# A Nanobody on the Helical Face of an Hpt Domain

## The surface being covered

The binder covers a patch of helical surface that is largely greasy, with phenylalanine, methionine, leucine and isoleucine side chains exposed and glutamines and serines set among them. The target is an Hpt domain-containing protein from Flavobacteriaceae; Hpt domains pass phosphoryl groups along in bacterial signalling. The binder is a nanobody, which meets the target through three loops. All structures and outcomes below are computed by a structure prediction model, and no assay has measured any of them.

Target sequence: MVKNDCFSSEIVDLSFLNEHLSFDMEQYSQMISLFLDQSKEKMVELKENVENEDFPAIKATAHFLKSSFTIMGLKSNYLLVEMETESLNGKDIEKINDLFDRVEDNYSKSIDEYKKILAAI

Starting nanobody: QVQLVESGGGLVQAGGSLRLSCAASRSVFFIIEMGWYRQAPGKQRELVADIIPDVITEYADSVKGRFTIARDNAKNTAYLQMNSLKPEDTAVYYCNAIVMSDRISELWGQGTQVTVSS

This is the structural model for those sequences.
């Protein structure tokens, strides 16, 4: 059954998924599953890049995750933008570490929320 | 293998217009982002414009008001309309995409030359 009635969340912004995929729950769940599977690898990569103070890699990986976070409505996507900018300009590793910790916290909560949403489909 | 196929480059006089196209060579589950970068001789590659499925667009300051990016999601194609071209817009323009298939991947086109003469 395809619904225009959509999932809602206080944790992630589902507006993109609801607007574009709500009438095809197979694709809705497929996008969530792909994000859950792939984003974990990229978050580990970003953490390693920050630990190694590899600014070009931080920029590239944050940019990649920003696109996924935007589509999936993670509210921490603006922190990835700040990480990308800082890795290019100021290169303040303490600031980058703080930004990453905040991204990681929001990511963990967002992943838990998406797992609940996926189970309800 | 998904490939990005660019077209529409060429030679144009200053003040002229060109329209670049970039199409995915086959269907994928979803295209998250499409955009263009450019690289002039001796310079680093720079973002020109990108679009996250018809919702969020970003432009380099140097092209705002002159360039417009758009997507046709049914055709998996992005377009860059370039108006009021200047000699400093001369560069190789590369299409870029972030796609979902069996993985989330970043793809690059082979590039198309844009030359703006005085």
């Amino acid at each position: 059954m395809v619904k225009n009635d959509c999932f809602s969340s206080e944790i992630v912004d589902l507006s993109f998924l609801n607007e574009h995929l709500s009438f095809d729950m197979e694709q809705y769940s497929q996008m969530i599953s792909l994000f859950l599977d792939q984003s974990k690898e990229k978050m580990v990569e970003l953490k390693e890049n920050v630990e190694n103070e590899d600014f070009p890699a931080i920029k590239a990986t944050a940019h990649f995750l920003k696109s996924s976070f935007t589509i999936m409505g993670l509210k921490s996507n603006y922190l990835l933008v700040e990480m990308e900018t800082e890795s290019l300009n100021g290169k303040d590793i303490e600031k980058i570490n703080d930004l990453f910790d905040r991204v990681e916290d929001n990511y963990s909560k967002s992943i838990d929320e998406y797992k609940k949403i996926l189970a309800a489909i | 293998q998904v490939q990005l196929v660019e077209s529409g480059g060429g030679l144009v006089q200053a003040g002229g217009s060109l329209r670049l196209s970039c199409a995915a060579s086959r269907s994928v589950f979803f295209i998250i982002e499409m955009g263009w970068y450019r690289q002039a001789p001796g310079k680093q590659r720079e973002l020109v414009a990108d679009i996250i499925p018809d919702v969020i667009t970003e432009y380099a300051d140097s092209v705002k008001g002159r360039f417009t990016i758009a997507r046709d999601n049914a055709k998996n194609t992005a377009y860059l309309q370039m108006n009021s071209l200047k000699p400093e817009d001369t560069a190789v323009y590369y299409c870029n995409a972030i796609v979902m298939s069996d993985r989330i991947s970043e793809l690059w086109g082979q590039g198309t030359q844009v030359t703006v003469s005085s």

Numbering runs sequentially along each chain and follows no antibody scheme. In the starting design, the first loop (CDR1) lays Phe29 and Phe30 over target Phe16, Gln27, Gln30, Met31 and Leu34, while Ile32 and Glu33 meet target Ser67. The second loop (CDR2) places Ile52 and Pro53 near target Ile71. The third (CDR3) spreads Ile98, Met100, Arg103, Ile104 and Glu106 over target Met31, Leu34, Gln38 and Phe64. This design is the first incumbent, the design each variant is compared with until a better one replaces it.

## The first and third loops along the target's helices

The first variant puts lysine in place of Phe30, a first-loop residue that packs against target Phe16 and Met31. The modelled interaction gets much weaker, and the incumbent stays. The model cannot place Lys30 against the target with any confidence. A likely reason is that a charged side chain is a poor substitute for an aromatic one between two hydrophobic residues.

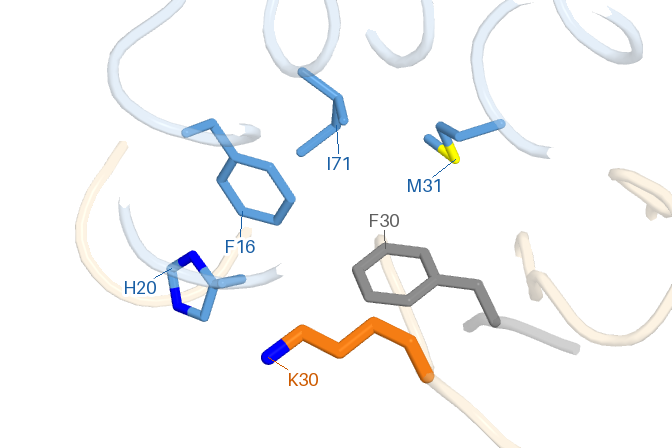
Lysine in place of Phe30, with the old side chain gray, the new one orange, and target residues Phe16, His20, Met31 and Ile71 blue. Here and below, any dashes link polar atoms that lie close in one sampled model; the discussion ignores those that don't recur across predictions.

The next replacement is valine in place of Ile104, in the third loop, where the isoleucine packs on target Gln38 and Phe64. Predicted binding is essentially unchanged, so the incumbent is kept. Val104 holds both contacts and adds target Leu34, while neighbouring Arg103 loses its packing on target Gln38. Valine is slightly smaller but equally nonpolar, which probably explains why so little changes.

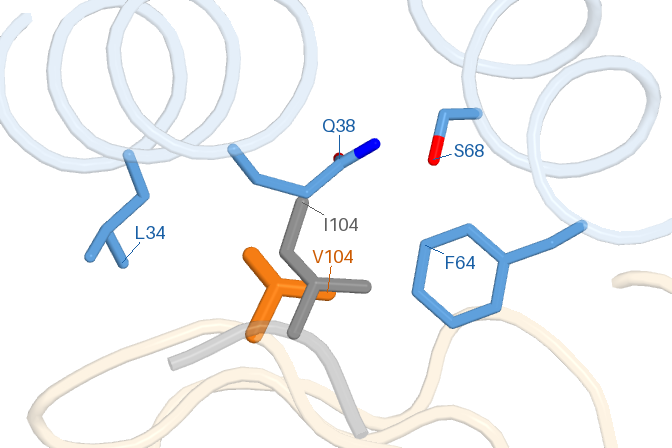
Valine in place of Ile104, shown with target residues Leu34, Gln38, Phe64 and Ser68.

Two first-loop replacements come together next: methionine in place of Phe29, which packs on target Gln27, Gln30, Met31 and Leu34, and histidine in place of Glu33, which packs on target Ser67 and hydrogen-bonds to it. The pair is predicted to destabilize the complex, and the incumbent remains. Met29 keeps only the two glutamines, and His33 still packs on Ser67 but without the hydrogen bond. Binder Asp54 gains a hydrogen bond to target His20, yet Pro53 loses its packing on target Phe16 and Ile71. Lost hydrophobic and polar contacts may both contribute; the variant cannot separate them.

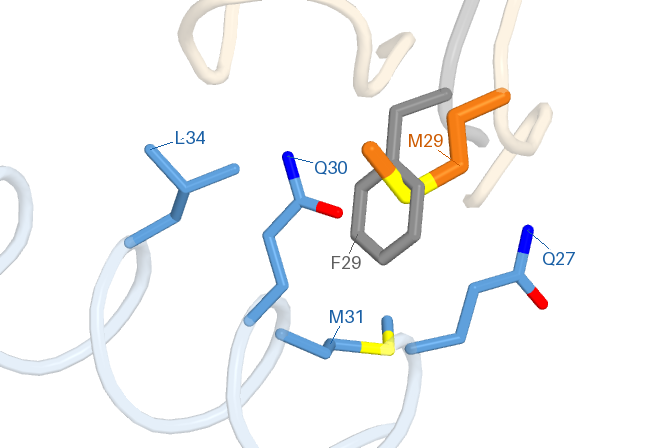
Methionine in place of Phe29, shown with target residues Gln27, Gln30, Met31 and Leu34.

Another variant combines isoleucine in place of Phe29, lysine in place of Glu58 and lysine in place of Arg103. In the incumbent, Phe29 has the four contacts just described, Glu58 in the second loop comes only marginally near target Lys66, and Arg103 packs on target Gln38. The modelled interaction becomes far weaker, and none of the three is carried forward. No new side chain is placed confidently on the target. Lys58 would bring positive charge towards the positive Lys66, which may hurt, but the three effects cannot be told apart.

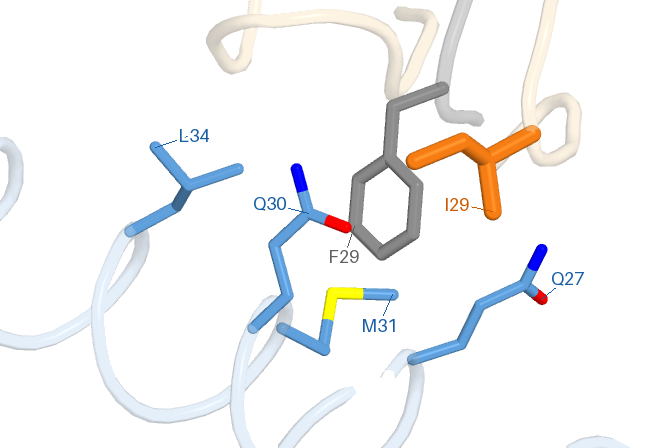
Isoleucine in place of Phe29, shown with target residues Gln27, Gln30, Met31 and Leu34.

## Around target Phe64

Here leucine in place of Phe29 is paired with glutamine in place of Ile98, a third-loop residue that packs on target Phe64. The pair is predicted to stabilize the complex, and this design becomes the incumbent. The side chain of Gln98 still packs on Phe64 and now hydrogen-bonds to that residue's backbone and to target Ser68. Leu29 retains only a marginal touch on target Gln30. The pose shifts, and Phe30 trades target Phe16 for Phe23, Gln30 and Leu34. The new polar contacts are a plausible source of the gain, though the two replacements are not separated here.

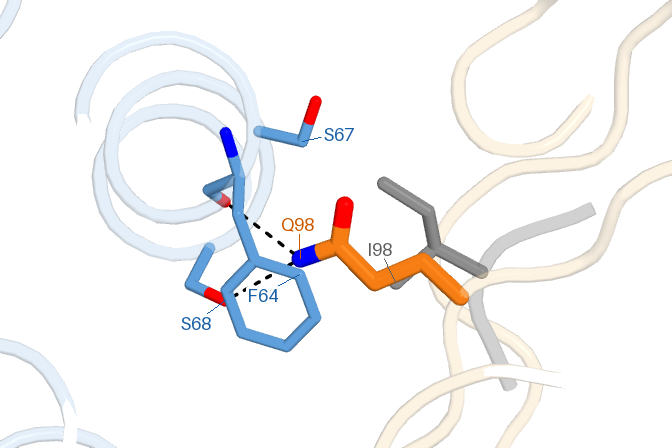
Glutamine in place of Ile98, shown with target residues Phe64, Ser67 and Ser68.

The following variant carries valine in place of Leu29, with its slight contact to target Gln30, and threonine in place of Gln98, with its hydrogen bonds to target Phe64 and Ser68. The complex is predicted to be strongly destabilized, so the incumbent holds. Val29 finds no steady contact, and Thr98 only grazes target Ser67. Phe30 swings back to target Phe16. Threonine is polar but shorter than glutamine, which may be why neither hydrogen bond survives; how much Val29 adds is unclear.

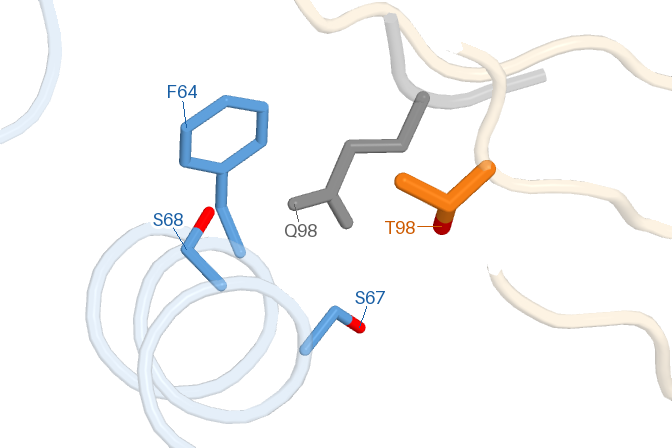
Threonine in place of Gln98, shown with target residues Phe64, Ser67 and Ser68.

Three third-loop replacements follow: isoleucine in place of Gln98, phenylalanine in place of Met100, which packs on target Met31, Leu34, Phe35 and Met72, and glycine in place of Ser101, which sits at the fringe of target Leu34 and Gln38. Predicted binding drops sharply, leaving the incumbent in place. Ile98 packs on target Phe64 without hydrogen bonds, and Phe100 gives up Phe35 and Met72 while gaining Ile71. Leu29 picks up packing on target Gln27 and Met31, which evidently does not compensate. The loss of polar contacts at position 98 may matter, but three changes are mixed.

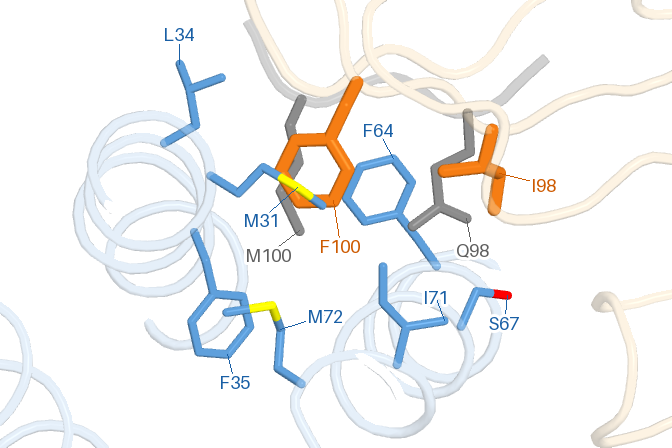
Phenylalanine in place of Met100 and isoleucine in place of Gln98, shown with target residues Met31, Leu34, Phe35, Phe64, Ser67, Ile71 and Met72.

Next, phenylalanine in place of Leu29 joins isoleucine in place of Gln98 and arginine in place of Asp102, a residue that scarcely meets target Leu34. The modelled interaction gets weaker, and the incumbent stands. Phe29 recovers its packing on target Gln27, Gln30, Met31 and Leu34, while Arg102 stays as peripheral as the aspartate. Ile98 again has only its packing on target Phe64. One reading is that the regained aromatic packing does not make up for the missing hydrogen bonds, although Arg102 could also play a part.

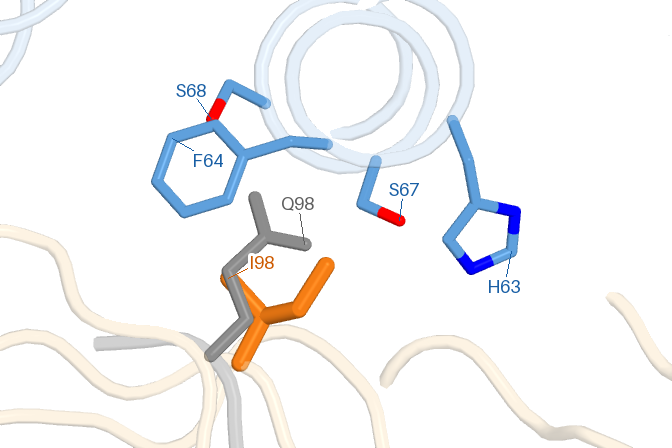
Isoleucine in place of Gln98, shown with target residues His63, Phe64, Ser67 and Ser68.

## The centre of the site, around target Ser67

This variant has proline in place of Leu29, tyrosine in place of Ile52, which packs on target Ser67 and Ile71, and proline in place of Ser105, which packs on target Phe64. It is predicted to destabilize the complex severely, and the incumbent is retained. Tyr52 gains a hydrogen bond to Ser67 but loses Ile71. Pro29 has no steady contact, Pro105 keeps Phe64, and Glu33 no longer packs on Ser67. Losing nonpolar packing on Ile71 may be part of the cost, but the contacts do not say which replacement dominates.

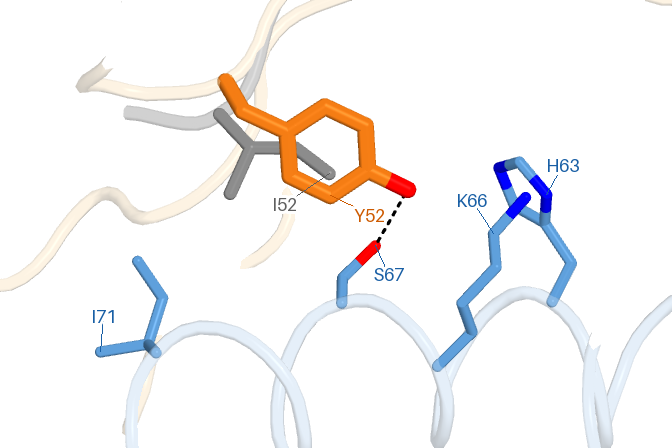
Tyrosine in place of Ile52, shown with target residues His63, Lys66, Ser67 and Ile71.

Valine in place of Gln98 comes alone, testing the residue that packs on target Phe64 and hydrogen-bonds to its backbone and to Ser68. Predicted binding becomes much weaker, and Gln98 stays. Val98 has no steady contact with the target, the pose shifts, and binder Asp54 ends up near the like-charged target Glu19. Valine is smaller and cannot form side-chain hydrogen bonds, a likely cause of the loss.

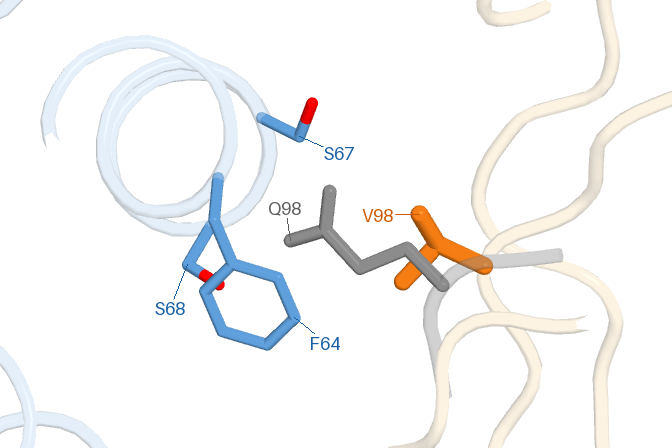
Valine in place of Gln98, shown with target residues Phe64, Ser67 and Ser68.

The next set is glutamate in place of Ile32, which packs on target Ser67 and Ile71, threonine in place of Glu33, which in this incumbent hydrogen-bonds to target His63 and Ser67, and leucine in place of Gln98. Together they weaken the modelled interaction, and the incumbent is unchanged. Glu32 does form a hydrogen bond to target Ser68 and still packs on Ile71. Thr33, however, barely reaches Ser67, and Leu98 keeps only Phe64. The hydrogen bonds lost at positions 33 and 98 probably outweigh the one gained, though the shares are unknown.

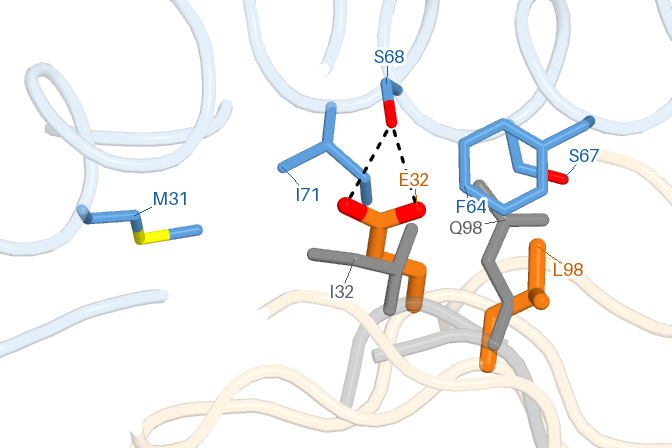
Glutamate in place of Ile32 and leucine in place of Gln98, shown with target residues Met31, Phe64, Ser67, Ser68 and Ile71.

Isoleucine in place of Glu33 is then combined with arginine in place of Ser101, which lies at the edge of target Leu34 and Gln38. The complex is predicted to be far less stable, and neither replacement is kept. Ile33 packs on target Ser67 but makes no hydrogen bond to it or to His63, as expected for a nonpolar side chain. Arg101 only skims Leu34. The lost polar contacts may explain much of the result, but Arg101 cannot be excluded.

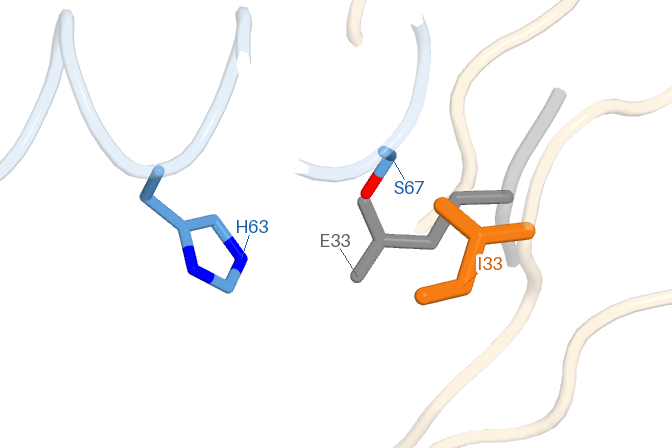
Isoleucine in place of Glu33, shown with target residues His63 and Ser67.

Leucine in place of Ile32 is paired with serine in place of Asp50, a second-loop residue that hydrogen-bonds to target His63. The pair makes the modelled interaction weaker, so the incumbent persists. Leu32 packs on target Ser68 and Ile71, much as isoleucine packs on Ser67 and Ile71. Ser50 has no steady contact. The smaller serine's failure to replace the hydrogen bond to His63 is the more visible loss, but the two changes are not separated.

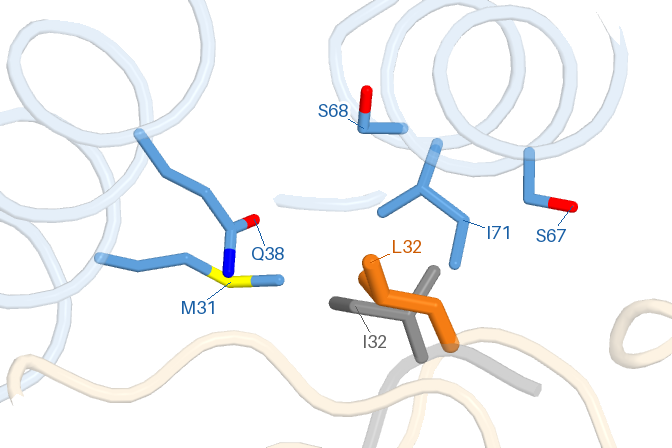
Leucine in place of Ile32, shown with target residues Met31, Gln38, Ser67, Ser68 and Ile71.

Threonine in place of Gln98 now appears by itself, without the earlier change at position 29. Predicted binding again falls a long way, and glutamine remains. Thr98 barely meets target Phe64, and both hydrogen bonds are gone, even though the backbone of Ile104 gains one to target Gln38. This replacement is therefore enough on its own for a large predicted loss, probably because threonine's shorter side chain does not reach the same partners.

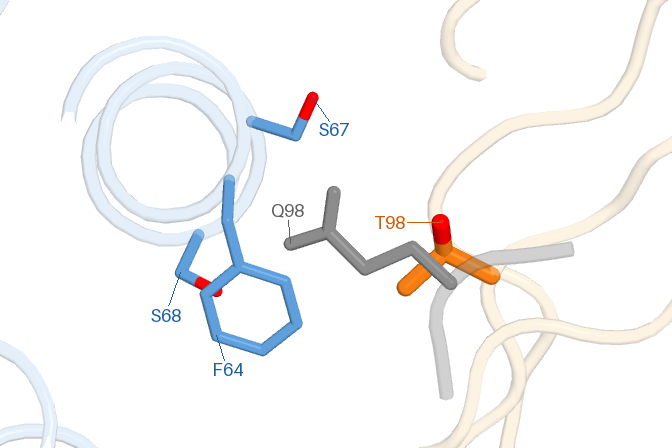
Threonine in place of Gln98, shown with target residues Phe64, Ser67 and Ser68.

## The second loop at target Phe16, and the third loop again

Leucine in place of Pro53 changes a second-loop residue whose one packing contact is target Phe16. This single replacement is predicted to stabilize the complex, and the design with Leu53 becomes the incumbent. Leu53 packs on Phe16, Leu21 and Ile71 of the target, and neighbouring Ile52 gains Thr70. A larger nonpolar side chain probably suits this hydrophobic pocket better.

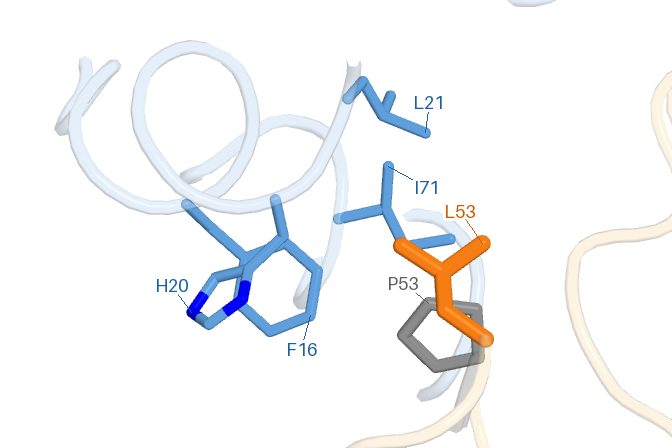
Leucine in place of Pro53, shown with target residues Phe16, His20, Leu21 and Ile71.

Three replacements arrive together: phenylalanine in place of Leu29, which has no steady contact in this incumbent; methionine in place of Phe30, which packs on target Phe23, Gln30, Met31 and Leu34; and tryptophan in place of Leu53. The modelled interaction gets stronger, and all three enter the new incumbent. Phe29 packs on target Phe23, Gln27, Gln30, Met31 and Leu34, while Met30 covers Leu21, Phe23, Met31 and Ile71. Trp53 packs on Phe16 and Leu21, and its side chain hydrogen-bonds to the backbone of His20. Broader hydrophobic cover is a reasonable explanation, with credit shared among the three.

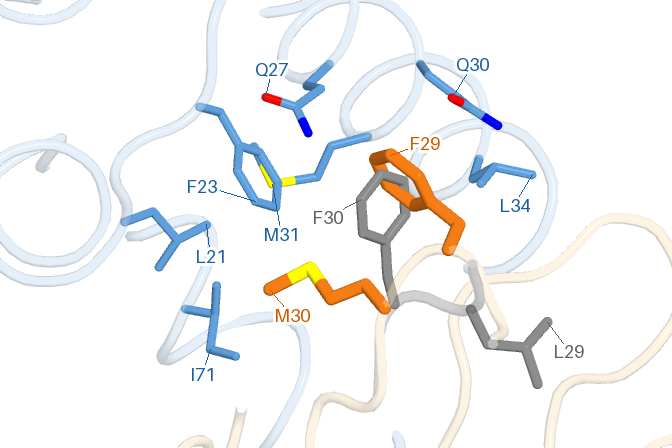
Methionine in place of Phe30 and phenylalanine in place of Leu29, shown with target residues Leu21, Phe23, Gln27, Gln30, Met31, Leu34 and Ile71.

Aspartate in place of Ser105 alters a third-loop residue that packs on target Phe64. The predicted strength is about the same, and the incumbent keeps its serine. Asp105 forms a salt bridge with target Lys42 and also packs on Gln38 and Phe64. Meanwhile, the backbones of Ser101 and Ile104 lose their hydrogen bonds to Gln38. These gains and losses may roughly cancel.

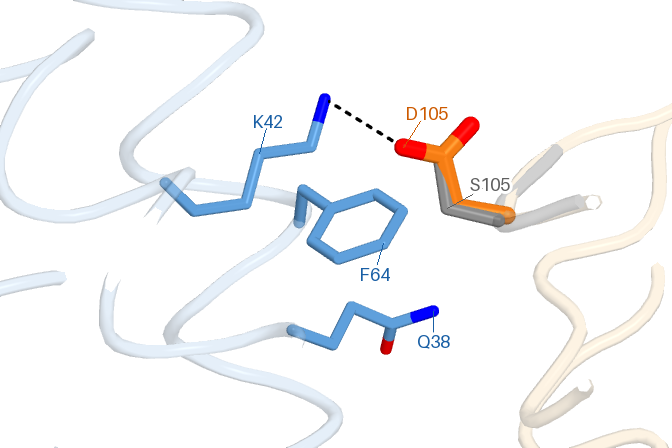
Aspartate in place of Ser105, shown with target residues Gln38, Lys42 and Phe64.

The best design is thus the one with Phe29, Met30, Trp53 and Gln98. It differs from the start at three positions, since Phe29 is the original residue restored, and it is predicted to bind much more strongly than the start.

Final design: QVQLVESGGGLVQAGGSLRLSCAASRSVFMIIEMGWYRQAPGKQRELVADIIWDVITEYADSVKGRFTIARDNAKNTAYLQMNSLKPEDTAVYYCNAQVMSDRISELWGQGTQVTVSS

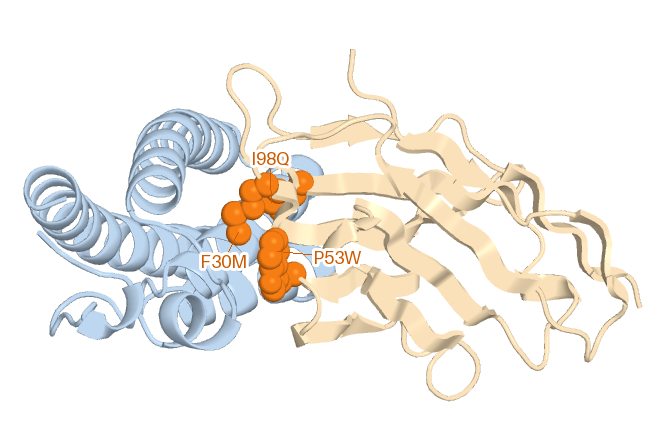
The whole final complex, with the target pale blue, the binder pale orange, and the side chains that differ from the start as orange spheres.

## What this target wants from a binder

The predictions favor a long polar side chain at binder position 98, able to pack on target Phe64 while hydrogen-bonding to its backbone and to Ser68. This is the best-supported lesson: threonine and valine each cost a great deal alone, and isoleucine and leucine appear only in weaker combinations.

At position 53, they favor a large nonpolar or aromatic side chain against target Phe16 and Leu21. Leucine improves on proline by itself; tryptophan's further benefit is tied to its partners. Position 30 also calls for a hydrophobic residue, and lysine there is strongly disfavored. Phenylalanine at 29 gives the widest packing over target Gln27, Gln30, Met31 and Leu34, but no variant isolates that position, and leucine appears in one improved design.

In the centre, the predictions lean towards keeping Glu33 and Asp50, which hydrogen-bond to target His63, with Ile32 and Ile52 packing beside them on target Ser67 and Ile71. Every replacement tried at these four positions belongs to a weaker combination, so the individual costs remain uncertain. Positions 104 and 105 look more tolerant, given that valine and aspartate, respectively, change little.

What to avoid, then, is charge against the greasy patch at position 30, and short or purely nonpolar side chains at position 98. A new contact is not enough in itself: several variants gain one and are still predicted to bind less well, because more is lost elsewhere or for reasons the contacts do not show.